Nanobody variants against Methanococcus vannielii ribonuclease P protein component 4

The target is ribonuclease P protein component 4 from Methanococcus vannielii.

Target sequence: MKLKKKFLEKSKNIANERIDILMNFAQKELRCEKKERSKNYVLLSKKIAMRMRMPFPKEWRRRICKNCGSFLIYGKNSSVRIKSKNYSHVVITCLECKHIFRIPIKKSK

Starting nanobody, numbered sequentially along the chain: QLQLVESGGGLVQAGGSMRLSCAASRNIDFYYMGWHRQAPGKQRELVAKIIGEKTDYADSVKGRFTISRDNTKNTVYLQMNSLKVEDTAVYYCAAFSIDEGLAYWGQGTQVTVSS

Predicted structure:
């Protein structure tokens, strides 16, 4: 049990490092206008997380369109609006597939 | 935690120009960045916002103010031209982290426009 837990944690750390590398490649390929290569890197990253039964890293989770798998560059291939008056949300529209996401704004300390 | 420090405020005559800077403590590439202002006795209002290359402005400042960013310096700018007395306010830099769902605010810088 304890040795297996230690190996599992090491394997998850390696998976996180691989996901970071792949997501950085997805961003770079998209900035070079290589949309399909970018999507492939996103798909590979998601496959690693599923295979390891781990949640997708929070630092990347919101940079993926969950509808079409595109890496999101806010202000370029996605639009961002703030609905701020009474209840603050961020509304993100993926311009590749037009899917709309809502993210609540948390209060910072 | 993201820290924002405004600078560049001060006293300027009506019709003049001034440039505000907002230095961030880390990379702001994926932040929704904005400038807000609060005049005495009034509510804080959005002046300008930028995400990526897309900008937007309050009607009261369109054509006079320009927001820009330099991601290599982690800095957002507000160029203010043709200043009017009614532009007098404390100007605040704001950042919203889409990844965290958190908003961050600077301490503000005073802009005073004299007639």
């Amino acid at each position: 049990m304890k040795l297996k837990k230690k190996f599992l944690e090491k394997s998850k750390n390696i998976a996180n490092e691989r996901i970071d590398i792949l997501m950085n490649f997805a961003q770079k390929e998209l900035r070079c206008e290589k949309k399909e290569r970018s999507k492939n890197y996103v798909l590979l990253s998601k496959k690693i997380a599923m295979r390891m039964r781990m949640p997708f890293p929070k630092e990347w989770r919101r940079r993926i369109c969950k509808n079409c798998g595109s890496f999101l560059i806010y202000g370029k291939n996605s639009s961002v609006r703030i609905k701020s008056k009474n209840y603050s949300h961020v509304v993100i529209t993926c311009l590749e597939c037009k899917h709309i996401f809502r993210i609540p704004i948390k209060k910072s300390k | 935690q993201l820290q924002l420090v405004e600078s560049g405020g001060g006293l300027v005559q009506a019709g003049g120009s001034m440039r505000l800077s907002c230095a961030a403590s880390r990379n702001i590439d994926f932040y929704y960045m904005g400038w807000h202002r609060q005049a005495p006795g009034k509510q804080r209002e959005l002046v300008a916002k930028i995400i990526g290359e897309k900008t937007d402005y309050a009607d009261s400042v369109k054509g006079r103010f320009t927001i820009s960013r330099d991601n290599t310096k982690n800095t957002v700018y507000l160029q203010m031209n043709s200043l009017k007395v009614e532009d007098t306010a404390v100007y605040y830099c704001a950042a919203f982290s889409i990844d965290e769902g958190l908003a961050y605010w600077g301490q503000g810088t005073q802009v005073t426009v004299s007639s």

All structures here are computed, and all binding effects are predictions scored from them, not measurements.

Step 1 is I98W in the binder's CDR3 loop. The starting design has no reliable pose, so the contacts of I98 are unknown. The variant is inferior by the score. It cannot be placed reliably either, so no contacts explain the result, and the start remains the current lead.

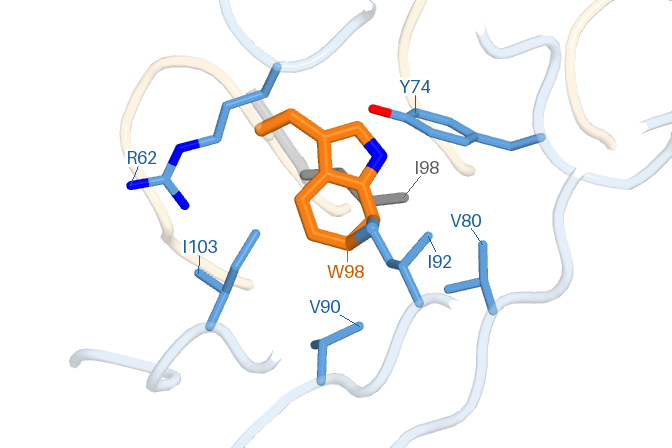
I98W, with the old side chain in gray, the new one in orange, and target R62, Y74, V80, V90, I92 and I103 in blue. Throughout, dashed lines are the polar contacts of just the one model drawn; only those that persist from model to model count as bonds in the text.

Step 2 is A103L, also in CDR3 and again without known contacts. This variant is predicted to bind far more tightly and becomes the current lead. It adopts a defined pose, with L103 against target Y87 and I105. The longer hydrophobic side chain probably anchors the loop on a patch that alanine cannot reach.

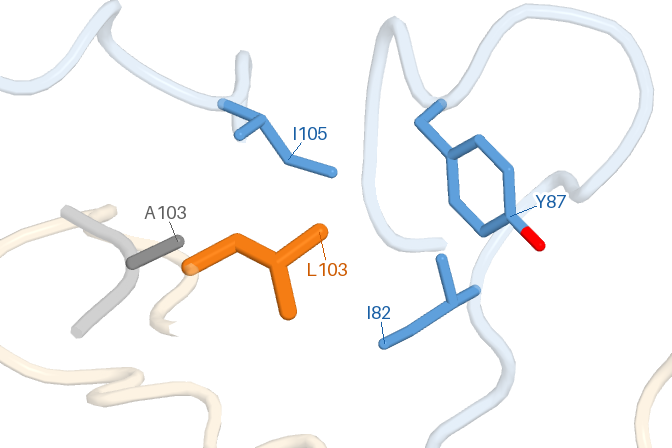
A103L with target I82, Y87 and I105.

Step 3, G101P, replaces a CDR3 glycine whose backbone hydrogen-bonds to that of target K106. Binding is predicted to be weaker. Proline keeps the bond and meets target R62 and I103, but nearby contacts rearrange, and binder E100 loses its backbone hydrogen bond to target K106. The rigid ring may distort the loop.

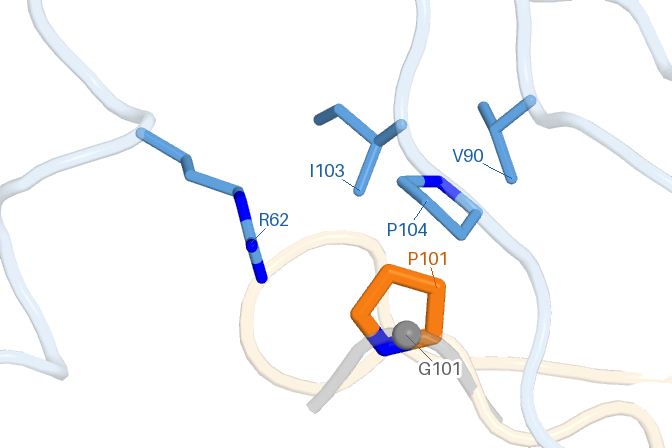
G101P with target R62, V90, I103 and P104.

Step 4 makes K54N in CDR2, where lysine rests against target G75. The score is essentially unchanged, and the current lead stays. Asparagine touches the same glycine, suggesting that this contact needs no positive charge.

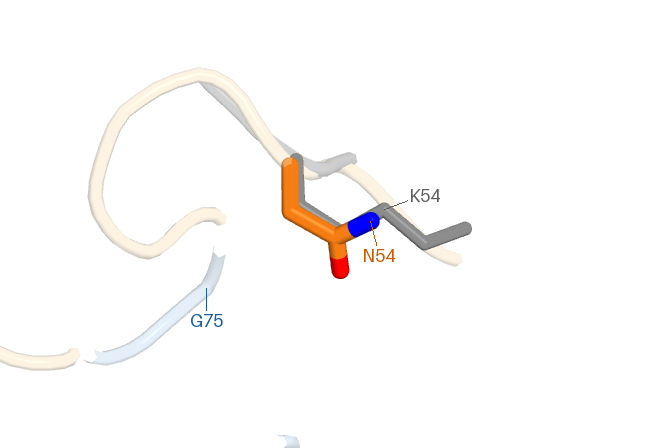
K54N beside target G75.

Step 5, D29E, lengthens a CDR1 residue that has no persistent target contact. Predicted binding is about the same, and D29 is retained. Glutamate keeps the charge and likewise finds no lasting partner, which may be why it matters little.

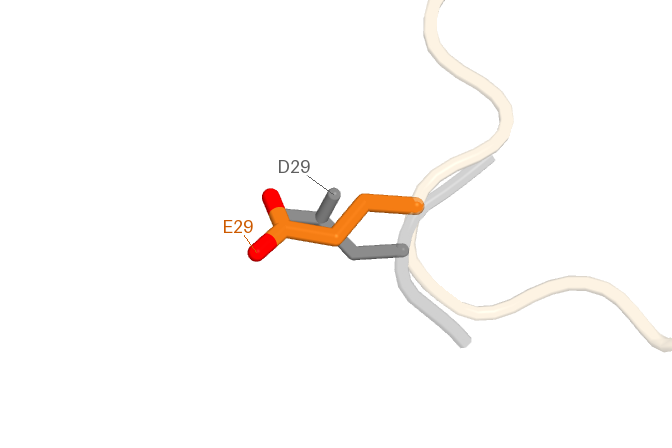
D29E, with no target residue near enough to show.

Step 6 is G101W, at the glycine paired with the backbone of target K106. By the score, it is inferior to the current lead. Tryptophan preserves the pairing and lies against target R62 and I103, while binder I98 loses its backbone hydrogen bond to target R62 and its contact with V80. The bulky ring seems to displace its neighbours.

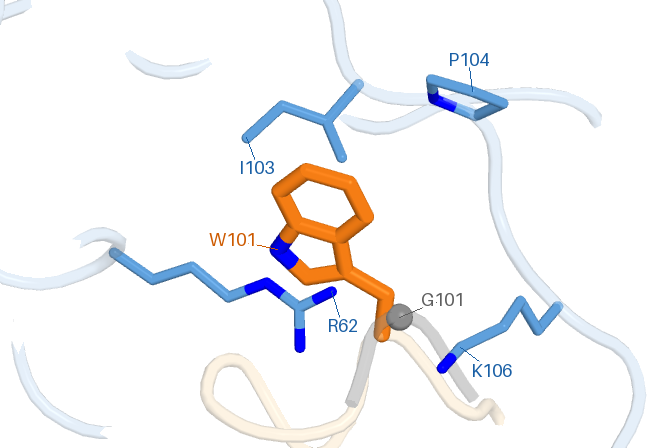
G101W with target R62, I103, P104 and K106.

Step 7 combines F30Y+F96V. In CDR1, F30 only grazes target R63; in CDR3, F96 contacts target V90 and I105. The pair is superior by the score and is carried forward. Y30 hydrogen-bonds to target Q27 and R31 and lies against R63 and I73, while V96 sits among target I82, Y87 and I105. Binder D99 also gains contact with target R63 and a hydrogen bond to Y74. The added hydroxyl, the more compact hydrophobe or both could be responsible.

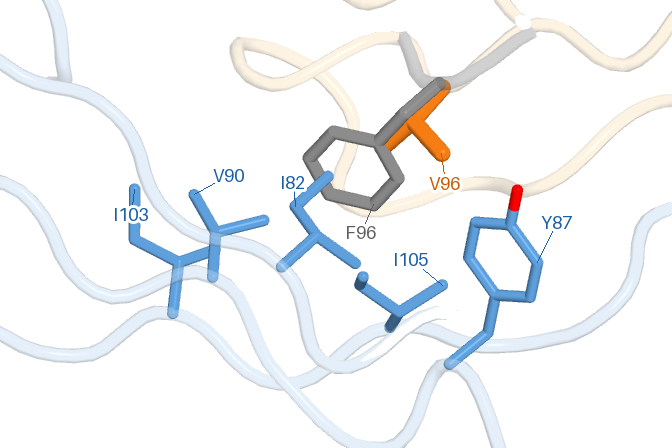
F96V with target I82, Y87, V90, I103 and I105.

Step 8 is Y30F+A94G. Y30 holds the hydrogen bonds to target Q27 and R31, and A94, at the base of CDR3, brushes target Y87. The variant is predicted to bind far more weakly. F30 still contacts the target but lacks both bonds, and G94 has no stable contact. Lost polar bonding and a looser loop base are both plausible causes, and this step cannot separate them.

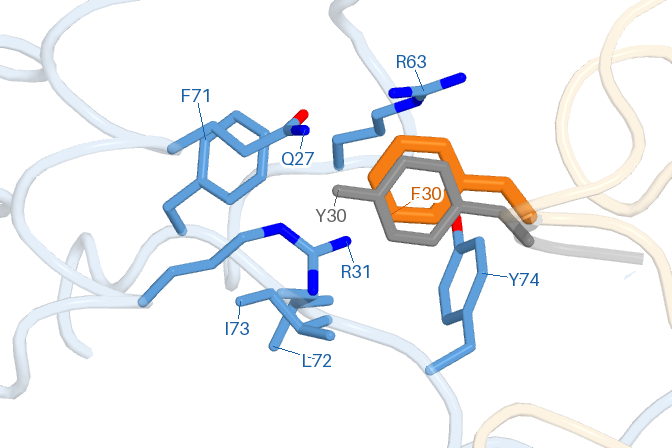
Y30F with target residues including Q27, R31, R63 and Y74.

Step 9, Y32R, changes a CDR1 tyrosine that leans on target I82. The result is far inferior by the score. Arginine still reaches I82, so the contacts alone do not explain the drop. A charged group may be poorly tolerated beside this hydrophobic residue, particularly on a target so rich in lysine and arginine.

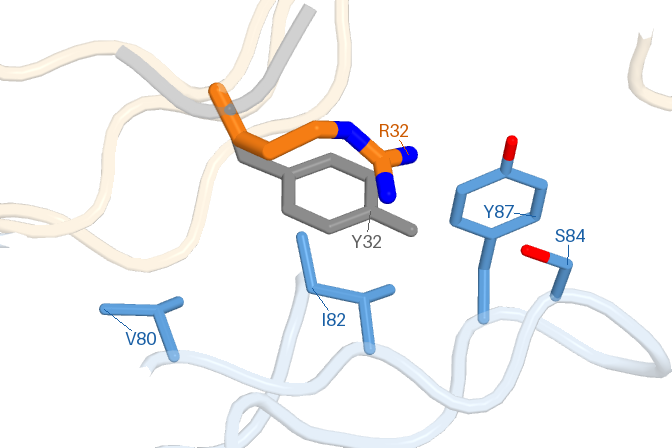
Y32R with target V80, I82, S84 and Y87.

Step 10 is D29W. In the current lead, D29 now forms a salt bridge with target R31. The substitution weakens predicted binding. Tryptophan only skims R31, apparently a poor exchange for a complementary charge.

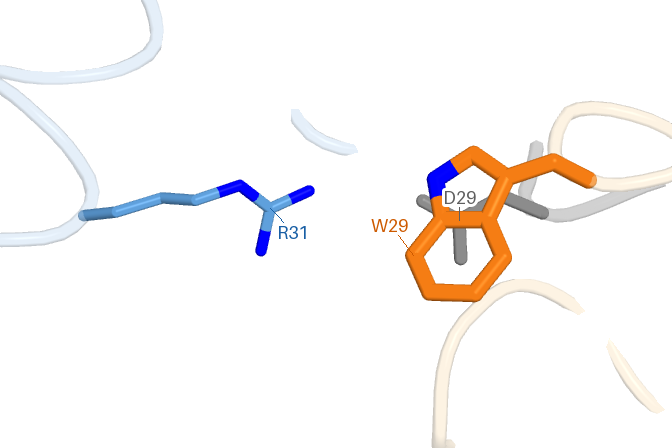
D29W beside target R31.

Step 11, G101M, puts a flexible side chain on the glycine bonded to target K106. It is inferior by the score. Methionine retains the backbone bond and touches target V90 and I103, but binder I98 loses target V80, and binder D99 loses its backbone bond to target R62 and its packing against R63. Even a pliable side chain appears to crowd the loop.

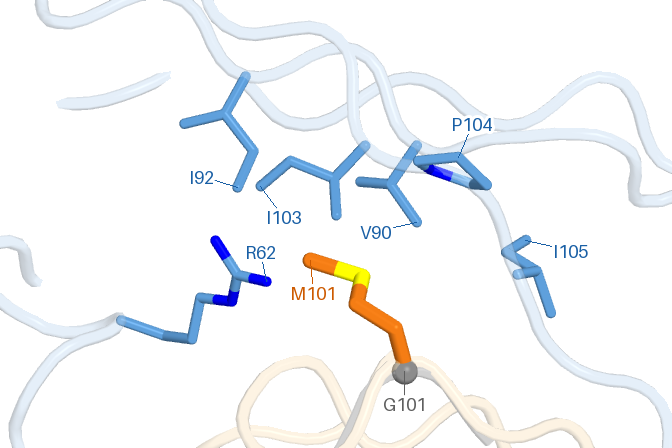
G101M with target residues including R62, V90 and I103.

Step 12, Y32A, removes the ring that lies against target I82. The model predicts weaker binding. Alanine hardly reaches I82, and binder D99 loses its packing against target R63 and its hydrogen bond to Y74. Together with Y32R, this suggests that the position needs a large, uncharged side chain.

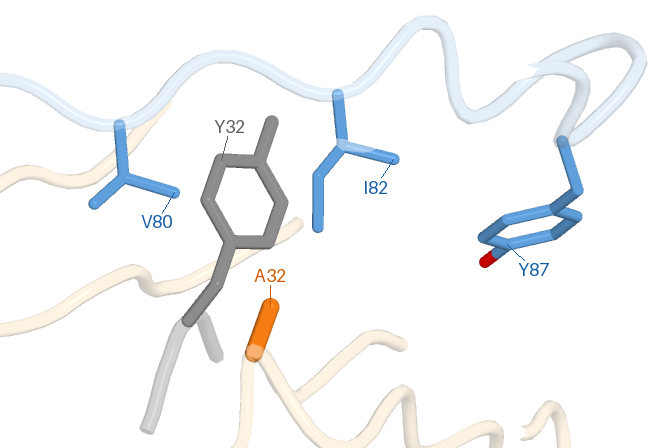
Y32A with target V80, I82 and Y87.

Step 13 is I51L+D99S. I51 in CDR2 contacts target Y74 and V80. D99 in CDR3 forms a salt bridge with target R63, a hydrogen bond to Y74 and a backbone bond to R62. The pair is inferior by the score. L51 keeps both partners, whereas S99 keeps only the backbone bond. Losing the carboxylate is the likelier cause, although neither substitution is tested alone.

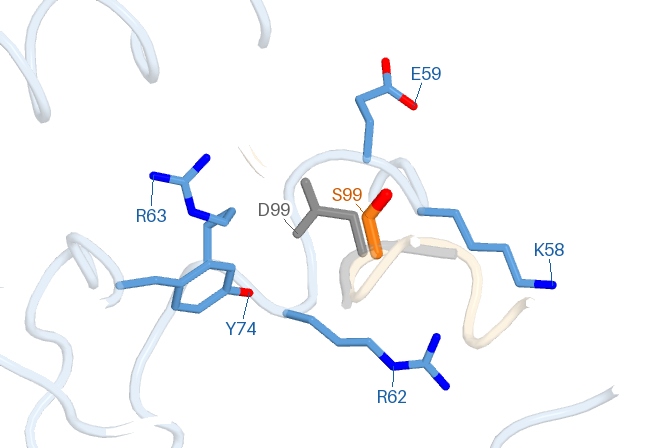
D99S with target K58, E59, R62, R63 and Y74.

Step 14, A94V, enlarges the alanine that only just reaches target Y87. The variant is predicted to bind more tightly and takes over as the current lead. Valine packs against Y87, and binder Y32 now meets that ring too. The two added methyl groups probably fill a gap beside it.

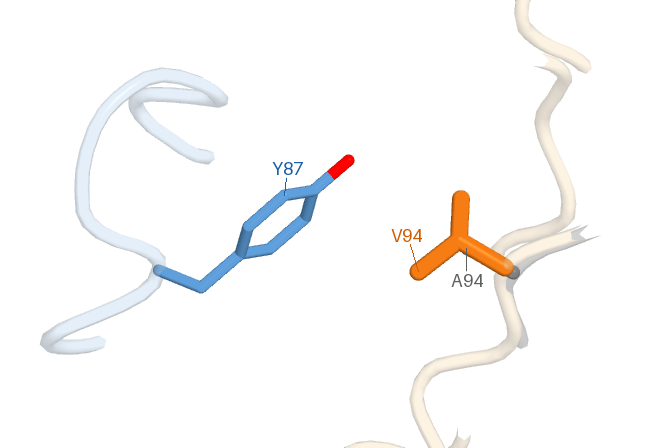
A94V beside target Y87.

Step 15 is I98Y, at an isoleucine nestled among target Y74, V80 and V90. Predicted binding is far weaker. Tyrosine keeps Y74 and V80 but misses V90. Binder D99 also loses its hydrogen bond to target Y74, and framework H36 its contact with target S84. An aromatic ring may be the wrong shape for this site, which would also fit I98W.

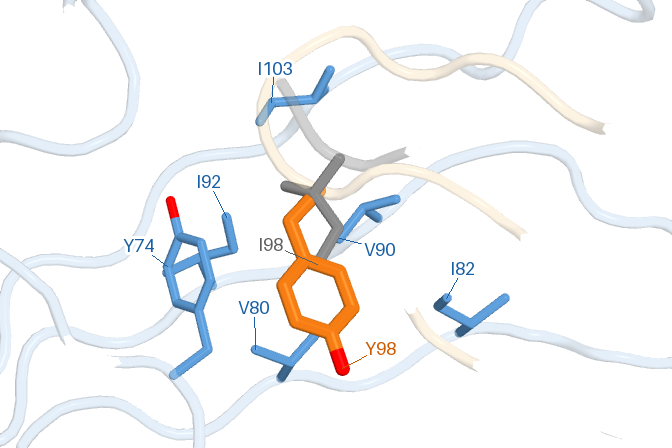
I98Y with target residues including Y74, V80 and V90.

Step 16, K54Q, revisits the lysine next to target G75. The variant is about level by the score, so K54 stays. Glutamine makes the same contact, as asparagine does, pointing to a tolerant position.

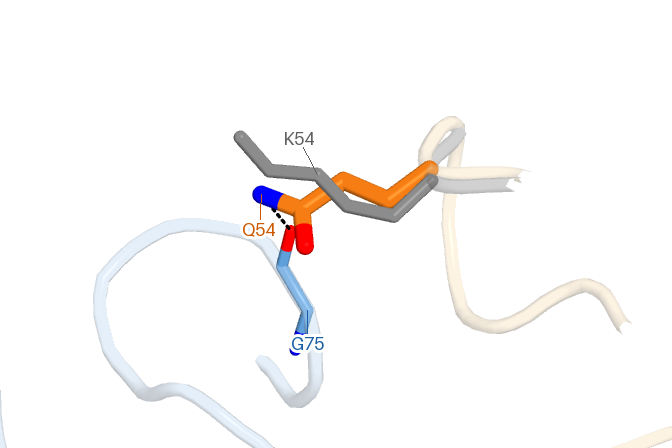
K54Q beside target G75.

Step 17 is G101V, again at the backbone partner of target K106. It is far inferior by the score. Valine holds that bond and contacts target V90, I103 and I105, yet binder D99 loses its hydrogen bonds to target R62 and Y74 and its packing against R63. Every replacement tried here adds local packing while costing other CDR3 contacts, so the loop probably depends on glycine's small size or backbone freedom.

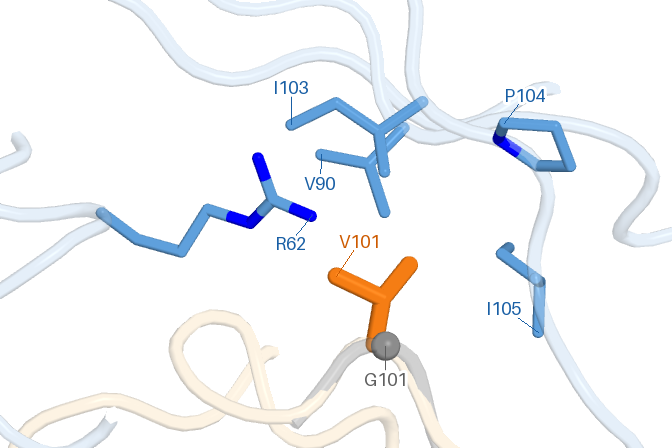
G101V with target R62, V90, I103, P104 and I105.

Step 18 is V96D+Y104K, both in CDR3. V96 contacts target I82, Y87 and I105, and Y104 rests on target S108. The variant is predicted to bind far more weakly and is set aside. It can no longer be placed reliably, so its contacts are unknown. Burying an aspartate in a hydrophobic patch is a likely penalty, but the lysine may contribute too.

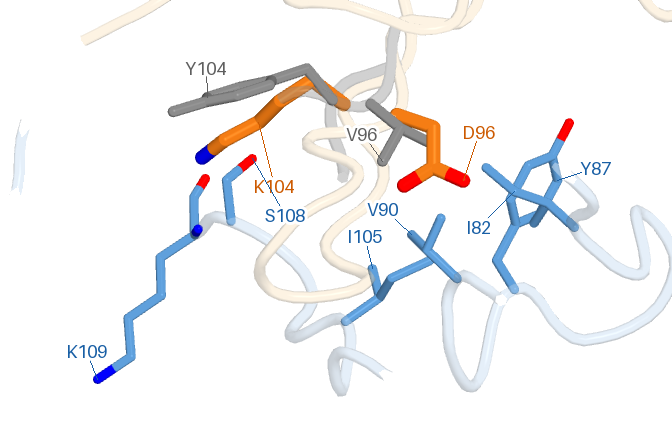
V96D+Y104K laid onto the current lead's pose, with target I82, Y87, V90, I105, S108 and K109.

The best design overall comes from step 14 and carries F30Y+A94V+F96V+A103L. It is predicted to bind far more tightly than the start, with a confidently modelled interface.

Final sequence: QLQLVESGGGLVQAGGSMRLSCAASRNIDYYYMGWHRQAPGKQRELVAKIIGEKTDYADSVKGRFTISRDNTKNTVYLQMNSLKVEDTAVYYCVAVSIDEGLLYWGQGTQVTVSS

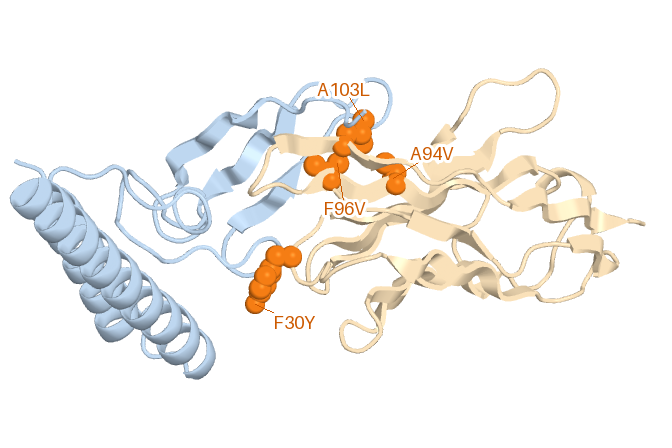
The whole final complex, with the target in pale blue, the binder in pale orange and side chains that differ from the start as orange spheres.

The predictions favor a binder that surrounds target Y87 and nearby I82 and I105 with well-fitted hydrophobic side chains. Leucine at binder position 103 and valine at 94 each help as single substitutions, and V96, Y32 and framework H36 and W105 complete the cluster. A second patch, around target Y74, V80 and V90, is met by the aliphatic binder residues I51 and I98.

Polar contacts frame these patches. Binder D99 pairs with target R63 and Y74, and binder Y30 hydrogen-bonds to target R31, although the evidence for both comes from paired substitutions. The backbones of binder G101 and L103 pair with the target backbone at K106 and S108. Binder position 29 favors an acidic residue over tryptophan, while 54 accepts lysine, asparagine or glutamine.

The predictions argue against replacing binder G101, placing large aromatics at 98, shrinking Y32 or making it positive, and charging 96 and 104 together. They favor added bulk where it fills a gap and leaves the neighbouring CDR3 contacts intact.